Antibody replacements against a Paenibacillus head-to-tail stopper

The target was a head-to-tail stopper protein from Paenibacillus, or possibly one domain of it. Its site spanned several strands and neighboring loops, mixing charged side chains with aromatic and aliphatic ones.

Target sequence: MPMGISLRQQVTVYPPDSDDPNNPTPDSDPFKLRCRFQEGTEVVSDQHGREVVSSAQIFLDKFANVSAASEYEYVDETGAARRYTTVTTARKRWLNGKTILTVVYVK

Starting antibody Fv: VH: EVQLVQSGAEVKKPGSSVKVSCKASGYTFIDYPMHWVRQAPGQGLEWIGEIDPLEVIPNYNQKFKDRATLTVDKSTSTAYMELSSLRSEDTAVYYCAREFVERGQILGFDIWGQGTLVTVSS VL: DIQMTQSPSSVSASVGDRVTITCKASQGIYIFLAWYQQKPGKSPKLLIYAGNNRASGVPSRFSDSGSGTDFTLTISSLQPEDFATYFCQQYRYLPFTFGGGTKVEIK

Folding the sequences together gives this model.
Amino acid sequence: MPMGISLRQQVTVYPPDSDDPNNPTPDSDPFKLRCRFQEGTEVVSDQHGREVVSSAQIFLDKFANVSAASEYEYVDETGAARRYTTVTTARKRWLNGKTILTVVYVK
Amino acid sequence: EVQLVQSGAEVKKPGSSVKVSCKASGYTFIDYPMHWVRQAPGQGLEWIGEIDPLEVIPNYNQKFKDRATLTVDKSTSTAYMELSSLRSEDTAVYYCAREFVERGQILGFDIWGQGTLVTVSS
Amino acid sequence: DIQMTQSPSSVSASVGDRVTITCKASQGIYIFLAWYQQKPGKSPKLLIYAGNNRASGVPSRFSDSGSGTDFTLTISSLQPEDFATYFCQQYRYLPFTFGGGTKVEIK
Repeated sequence: MPMGISLRQQVTVYPPDSDDPNNPTPDSDPFKLRCRFQEGTEVVSDQHGREVVSSAQIFLDKFANVSAASEYEYVDETGAARRYTTVTTARKRWLNGKTILTVVYVK
Repeated sequence: EVQLVQSGAEVKKPGSSVKVSCKASGYTFIDYPMHWVRQAPGQGLEWIGEIDPLEVIPNYNQKFKDRATLTVDKSTSTAYMELSSLRSEDTAVYYCAREFVERGQILGFDIWGQGTLVTVSS
Repeated sequence: DIQMTQSPSSVSASVGDRVTITCKASQGIYIFLAWYQQKPGKSPKLLIYAGNNRASGVPSRFSDSGSGTDFTLTISSLQPEDFATYFCQQYRYLPFTFGGGTKVEIK
């Protein structure tokens, strides 16, 4: 039987306009999610139907509170931080046939 | 009734090792990271490390990386912390703690074991 | 590592008093801070997390304010069961770190 996916890593999510004083959106505080961060080039369709190259995938809980405009900070094993932007988001069924994940393609 | 029950107190000599167990019940063990924290007498708390119980992948505070070993036994829902090359300054209460996670968010530690006193003396 | 500095180290107070405990992070942690209560001989108990979110069963007299580097735990009307030691913990960056504690004692 396939095993479930381990979400052992962490990303910080920056919702859209969290730093913009001209946007009155009240939900701008960043938050921290358990994830699986997977580097890898993939060609995906963006929200406008164009083919775009993503450089990594972020696997999240299916109920993770993320949006198409969210940004992400991932700190690797050496302590180096990188910032990523959303290319597209998808829901995917894991190999066990039951687990649904939110996958964010980022660049 | 989510519980973490730890093994009993230990008295050790310098240079030896100790292995503390933490048995989980009342929840799905592999769904939550397990953390280990220690508290020297009359002092604050110090994070030792964490382990992903599904893939059995630890992550250590660099201070302990050379001496600490975190493992799990999925079949018994039990986590273990082993600390080697013990010194007198390792005398402390050692806690296991479950990560508080909601919708994938990390929110601190919501369930703690009762603590295990490890005394290192010659 | 992020150093967490708690003050005061102790406070003597009477039942009904308003007690304020501060926690200062050596660098920005947004709202990634938790507060714990520890009674003598017992393990820590989660009080507050991620800004002003009270853990299950925690009375409304406990509140948190602040973001970034400066945080305050307030007990609005101290009760007999509140005499304990209180710790803050940051969870933005590994290693997770704790404040040195504040002991609240009966006057």

All structures and changes in binding described here came from computation, not measurement. Residues were numbered sequentially along each chain, without an antibody numbering scheme.

In the starting model, heavy-chain Glu50 and Glu99 formed salt bridges with target Arg34, while the third heavy-chain loop made backbone hydrogen bonds to that strand. The second heavy-chain loop covered target Ile5, Ser6 and Arg8, and the light chain reached target Tyr14, Asp29 through Lys32, and Glu73. Each mutant was made from the running best, initially this design, and compared with it.

Changing heavy-chain glycine 104 to asparagine was expected to reduce affinity. The glycine backbone had hydrogen-bonded to that of target Arg34, and the mutant could not be placed reliably. Such a close approach may have left little room for a side chain.

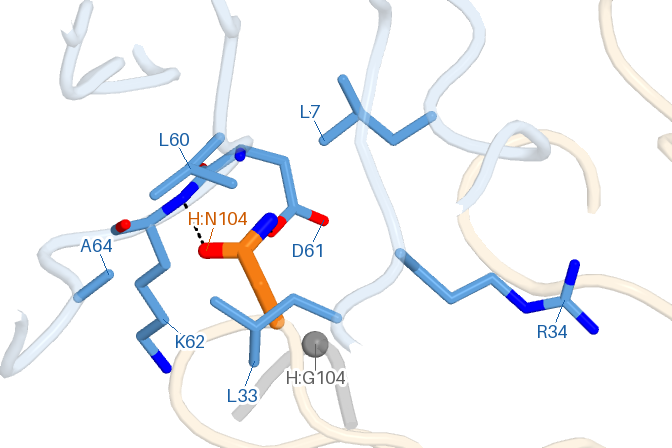
Heavy-chain glycine 104 (gray) to asparagine (orange), with target residues including Leu33, Arg34 and Asp61 in blue. These views use one predicted model apiece and draw its polar contacts as dashes; some don't hold up in repeat predictions, and the text doesn't count them.

A mutant taking heavy-chain isoleucine 106 to glutamate ranked lower. Isoleucine had rested against target Gln10, Lys32 and Arg34, with a backbone hydrogen bond to Lys32. No dependable complex emerged for glutamate, suggesting that nonpolar contact mattered more here than matching the nearby positive charges.

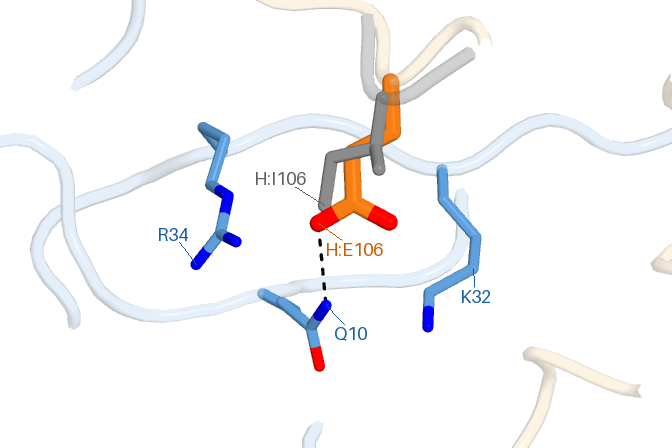
Heavy-chain isoleucine 106 to glutamate, beside target Gln10, Lys32 and Arg34.

The replacement of heavy-chain proline 33 to glycine was predicted to be damaging. The proline ring had lain against target Arg34, and the mutant's position was uncertain. Glycine probably gave up both that surface and some loop rigidity.

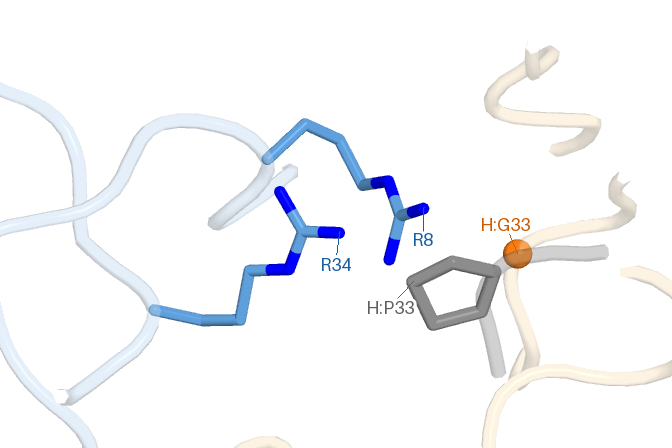
Heavy-chain proline 33 to glycine, near target Arg8 and Arg34.

Changing heavy-chain aspartate 52 to glutamate left the ranking about the same. Either acid hydrogen-bonded to target Ser6 and lay against Arg8, so the extra length was apparently accommodated without benefit. The starting design remained the running best.

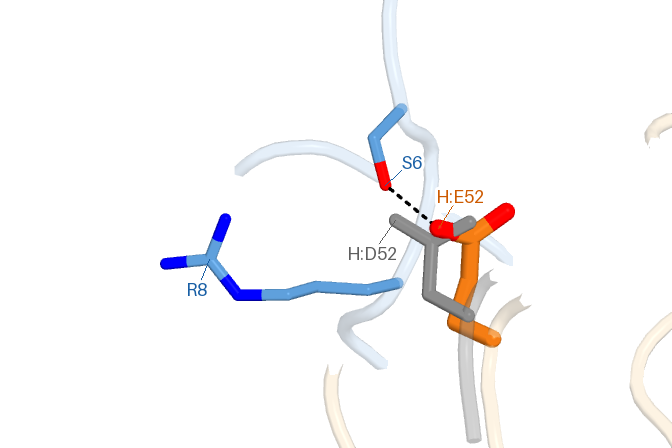
Heavy-chain aspartate 52 to glutamate, with target Ser6 and Arg8.

Taking heavy-chain glutamine 105 to glutamate was expected to enhance affinity. Glutamine had touched target Phe31 and Leu33, whereas glutamate kept only Phe31, so the contacts did not explain the gain. A negative charge may have suited a target strand bearing Lys32 and Arg34, although it formed no salt bridge. This mutant became the running best.

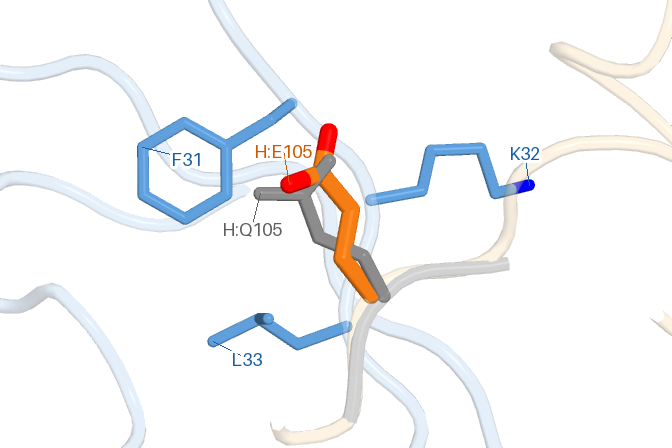
Heavy-chain glutamine 105 to glutamate, alongside target Phe31, Lys32 and Leu33.

The next mutant paired heavy-chain leucine 54 to aspartate with light-chain phenylalanine 96 to tyrosine, and ranked far lower. Leucine had covered target Met3 through Ser6, while phenylalanine had only grazed target Gln10. The mutant had no reliable placement and was set aside. Putting a charge where leucine had packed was a plausible cause, but this pairing alone could not separate the replacements.

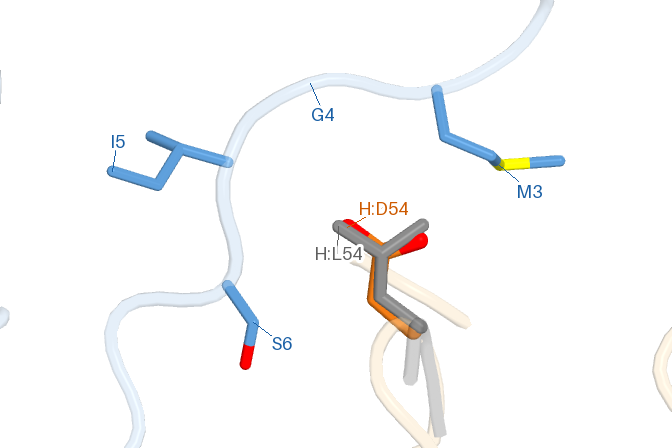
Heavy-chain leucine 54 to aspartate, overlaid on the earlier design's pose, with target Met3 through Ser6.

With light-chain tyrosine 93 to leucine and light-chain phenylalanine 96 to tyrosine, the modelled interface improved greatly. Tyr93 had hydrogen-bonded to target Glu73 and leaned on Val75, which leucine merely brushed. Tyr96 used its added hydroxyl to turn a marginal contact with target Gln10 into a hydrogen bond. Elsewhere, heavy-chain Ile106 gained contact with target Leu33, and light-chain Tyr30 a hydrogen bond to target Tyr14.

Neither replacement could be credited alone, and both entered the running best. Since Tyr96 was compatible with a large gain, heavy-chain Asp54 looked the likelier liability in the preceding mutant.

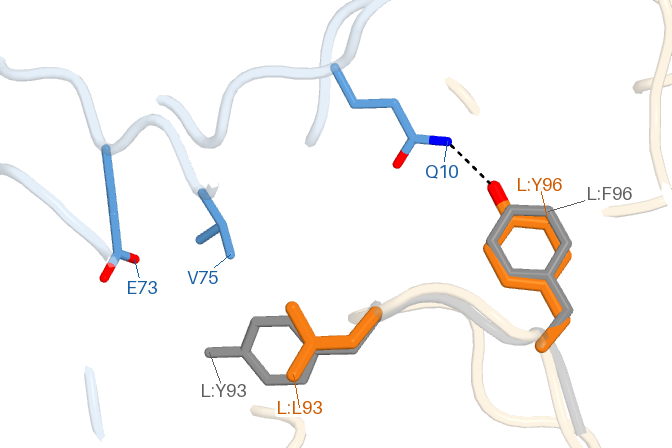
Light-chain tyrosine 93 to leucine and phenylalanine 96 to tyrosine, with target Gln10, Glu73 and Val75.

Shortening heavy-chain glutamate 55 to aspartate was predicted to be tolerated, with little change in rank. Glutamate had touched target Ser6 and hydrogen-bonded to its backbone. Aspartate also touched and bonded to Ser6, adding a salt bridge with target Arg8. That bridge brought no evident advantage, perhaps because pairing charges costs them their contact with water, and Glu55 was retained.

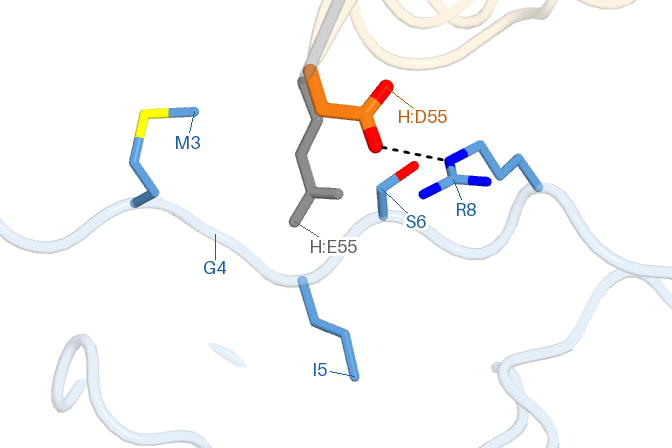
Heavy-chain glutamate 55 to aspartate, near target Ile5, Ser6 and Arg8.

When heavy-chain arginine 103 was changed to glycine, the modelled interface deteriorated. Arginine had lain against target Phe63, while glycine only skimmed target Leu33, Asp61 and Ala64. Heavy-chain Glu55 gained a salt bridge with target Arg8, but this apparently could not offset losing a long side chain against the aromatic residue.

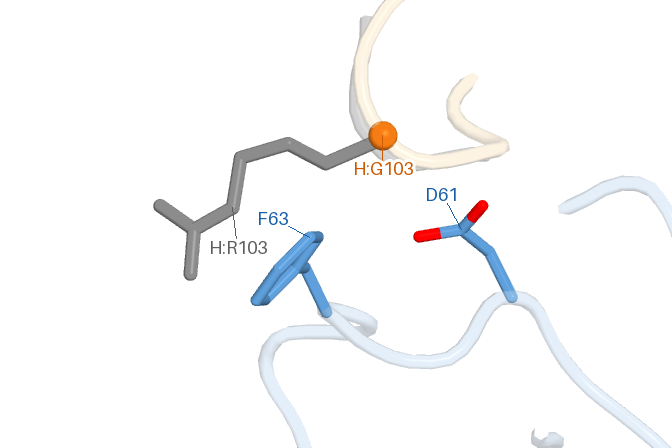
Heavy-chain arginine 103 to glycine, with target Asp61 and Phe63.

Changing light-chain isoleucine 31 to tyrosine was expected to reduce affinity. Both side chains contacted target Asp29, and the differences lay elsewhere. Light-chain Tyr91 gained a backbone hydrogen bond to target Lys32, but light-chain Tyr30 lost its bond to target Tyr14, and heavy-chain Ile106 lost contact with target Leu33. The larger ring may have disturbed the surrounding fit.

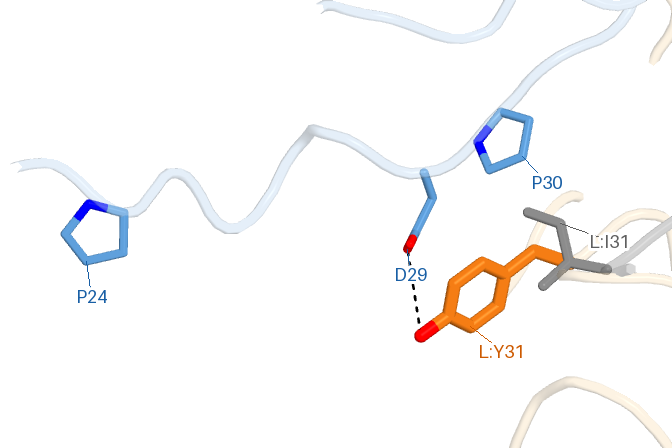
Light-chain isoleucine 31 to tyrosine, beside target Pro24, Asp29 and Pro30.

Combining heavy-chain glutamate 50 to histidine with heavy-chain aspartate 52 to isoleucine was predicted to be severely damaging. Histidine lost the salt bridge with target Arg34 and scarcely reached it or Arg8. Isoleucine stayed against target Arg8 but could not hydrogen-bond to Ser6. The antibody also shifted, parting heavy-chain Leu54 from target Ile5, heavy-chain Ile106 from Leu33, and light-chain Tyr30 from Pro30. Removing both acids beside the target's arginines probably undermined the arrangement, though their separate shares were unknown.

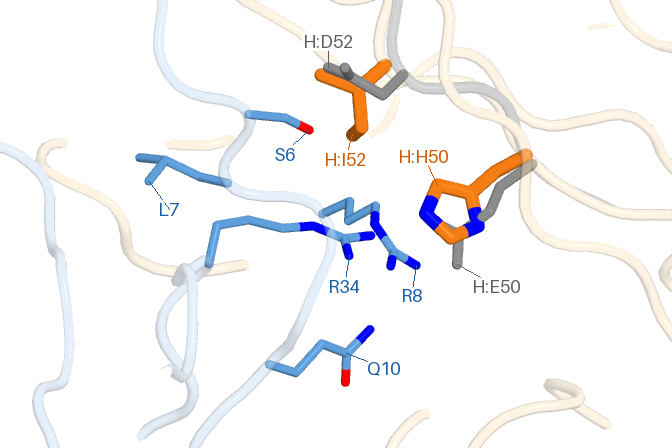
Heavy-chain glutamate 50 to histidine and aspartate 52 to isoleucine, near target Ser6, Arg8 and Arg34.

The replacement of light-chain phenylalanine 32 to leucine was predicted to be advantageous. Phenylalanine had contacted target Thr12, Pro30, Phe31 and Lys32. Leucine kept only Phe31 and Lys32, but light-chain Tyr91 gained a backbone hydrogen bond to that lysine. The smaller side chain may have let its neighbors settle more favorably, and it joined the running best.

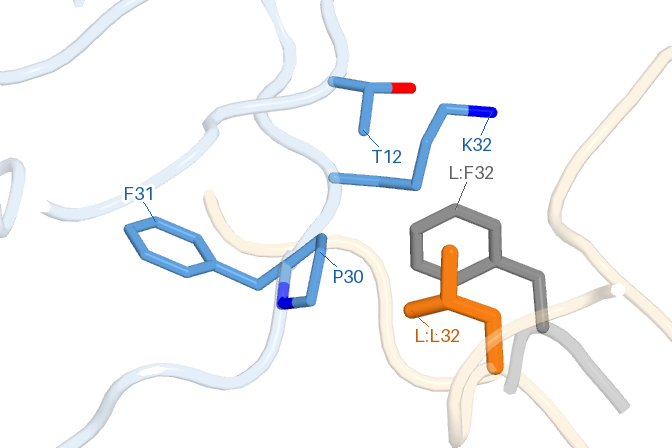
Light-chain phenylalanine 32 to leucine, with target Thr12, Pro30, Phe31 and Lys32.

A mutant carrying heavy-chain glutamate 105 to isoleucine and light-chain isoleucine 31 to asparagine ranked lower. Each added a local contact: Ile105 reached target Leu33 as well as Phe31, and Asn31 hydrogen-bonded to target Asp29 while staying against it. However, light-chain Leu32 lost contact with target Phe31. That loss or the missing negative charge might have outweighed the additions, but neither replacement was tested alone.

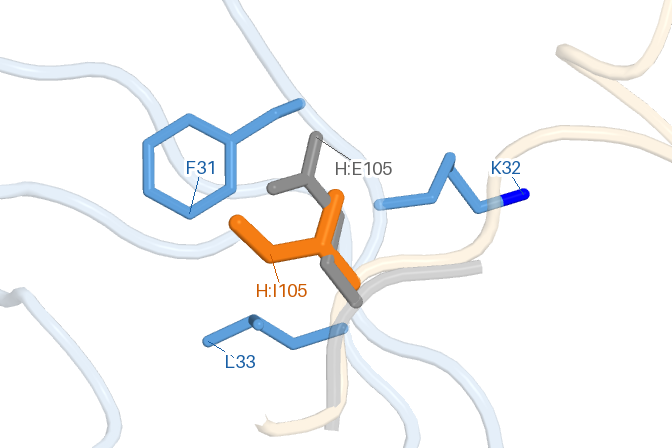
Heavy-chain glutamate 105 to isoleucine, beside target Phe31, Lys32 and Leu33.

Together, heavy-chain aspartate 52 to glycine and light-chain tyrosine 30 to asparagine were expected to reduce affinity. Glycine kept no lasting contact where aspartate had met target Ser6 and Arg8. Asparagine retained target Pro30 but lost both packing and hydrogen bonding with Tyr14. Heavy-chain Glu55 traded its packing against target Ser6 for a hydrogen bond and contact with Arg8, and light-chain Tyr91 settled against target Lys32. These adjustments apparently fell short of covering the combined losses.

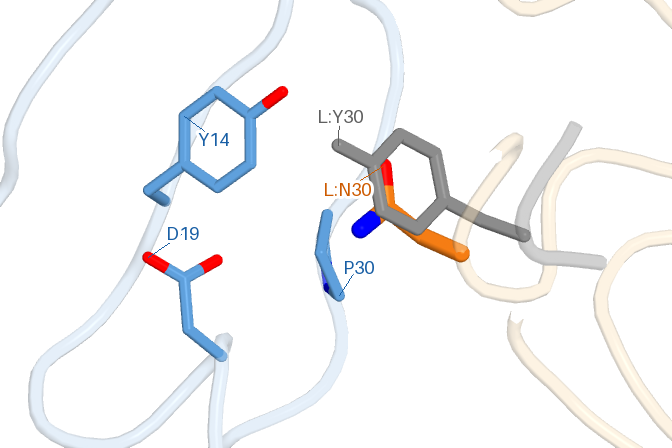
Light-chain tyrosine 30 to asparagine, near target Tyr14, Asp19 and Pro30.

On changing heavy-chain glutamate 105 to glycine, the modelled interface deteriorated sharply. Contact with target Phe31 gave way to faint touches on Lys32 and Leu33. Glycine may also have loosened the loop between heavy-chain Gly104 and Ile106, whose backbones held the target strand.

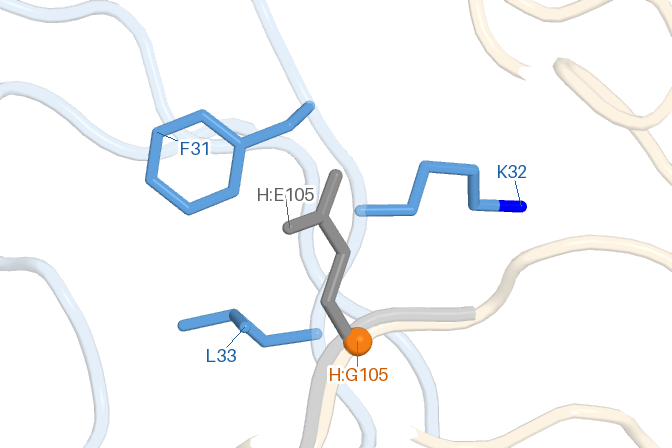
Heavy-chain glutamate 105 to glycine, with target Phe31, Lys32 and Leu33.

The mutant taking heavy-chain arginine 103 to glutamate ranked far lower. Arginine had rested on target Phe63, and no trustworthy arrangement was found for glutamate. Glycine here had been less damaging, albeit in an earlier design, so repulsion from nearby target Asp61 may have compounded the loss of arginine.

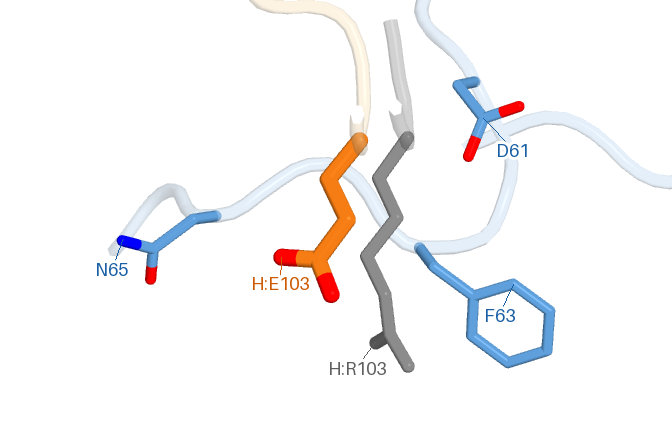
Heavy-chain arginine 103 to glutamate, overlaid on the earlier design's pose, with target Asp61, Phe63 and Asn65.

The best design overall carried heavy-chain glutamine 105 to glutamate, plus light-chain phenylalanine 32 to leucine, tyrosine 93 to leucine and phenylalanine 96 to tyrosine. It ranked far higher than the start, and its interface was predicted with confidence.

Final antibody Fv: VH: EVQLVQSGAEVKKPGSSVKVSCKASGYTFIDYPMHWVRQAPGQGLEWIGEIDPLEVIPNYNQKFKDRATLTVDKSTSTAYMELSSLRSEDTAVYYCAREFVERGEILGFDIWGQGTLVTVSS VL: DIQMTQSPSSVSASVGDRVTITCKASQGIYILLAWYQQKPGKSPKLLIYAGNNRASGVPSRFSDSGSGTDFTLTISSLQPEDFATYFCQQYRLLPYTFGGGTKVEIK

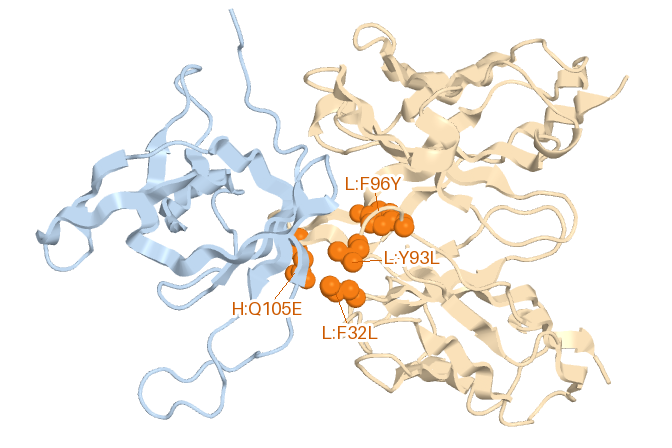
The whole final complex, with the target pale blue, the antibody pale orange and side chains differing from the start as orange spheres.

The predictions favored a binder anchored on the target strand from Phe31 to Arg34. In the heavy chain, that meant acids at 50 and 99 and proline at 33 around target Arg34, with Gly104 and nonpolar Ile106 supplying backbone hydrogen bonds. Glutamate was preferred at heavy-chain 105, and arginine at 103 against target Phe63. Along target Gly4 to Arg8, the models favored keeping heavy-chain Leu54 and accepted either acid at 52 and 55.

In the light chain, they favored Tyr30 against target Tyr14, aliphatic over aromatic side chains at 31 and 32, and Leu93 together with a Tyr96 that bonded to target Gln10, while Arg92 paired with target Glu73. They disfavored glycine at heavy-chain 33, 103 or 105, asparagine at 104, acids at 103, 106 and probably 54, and removing the acids at 50 and 52 together. Added contacts alone did not reliably raise predicted affinity.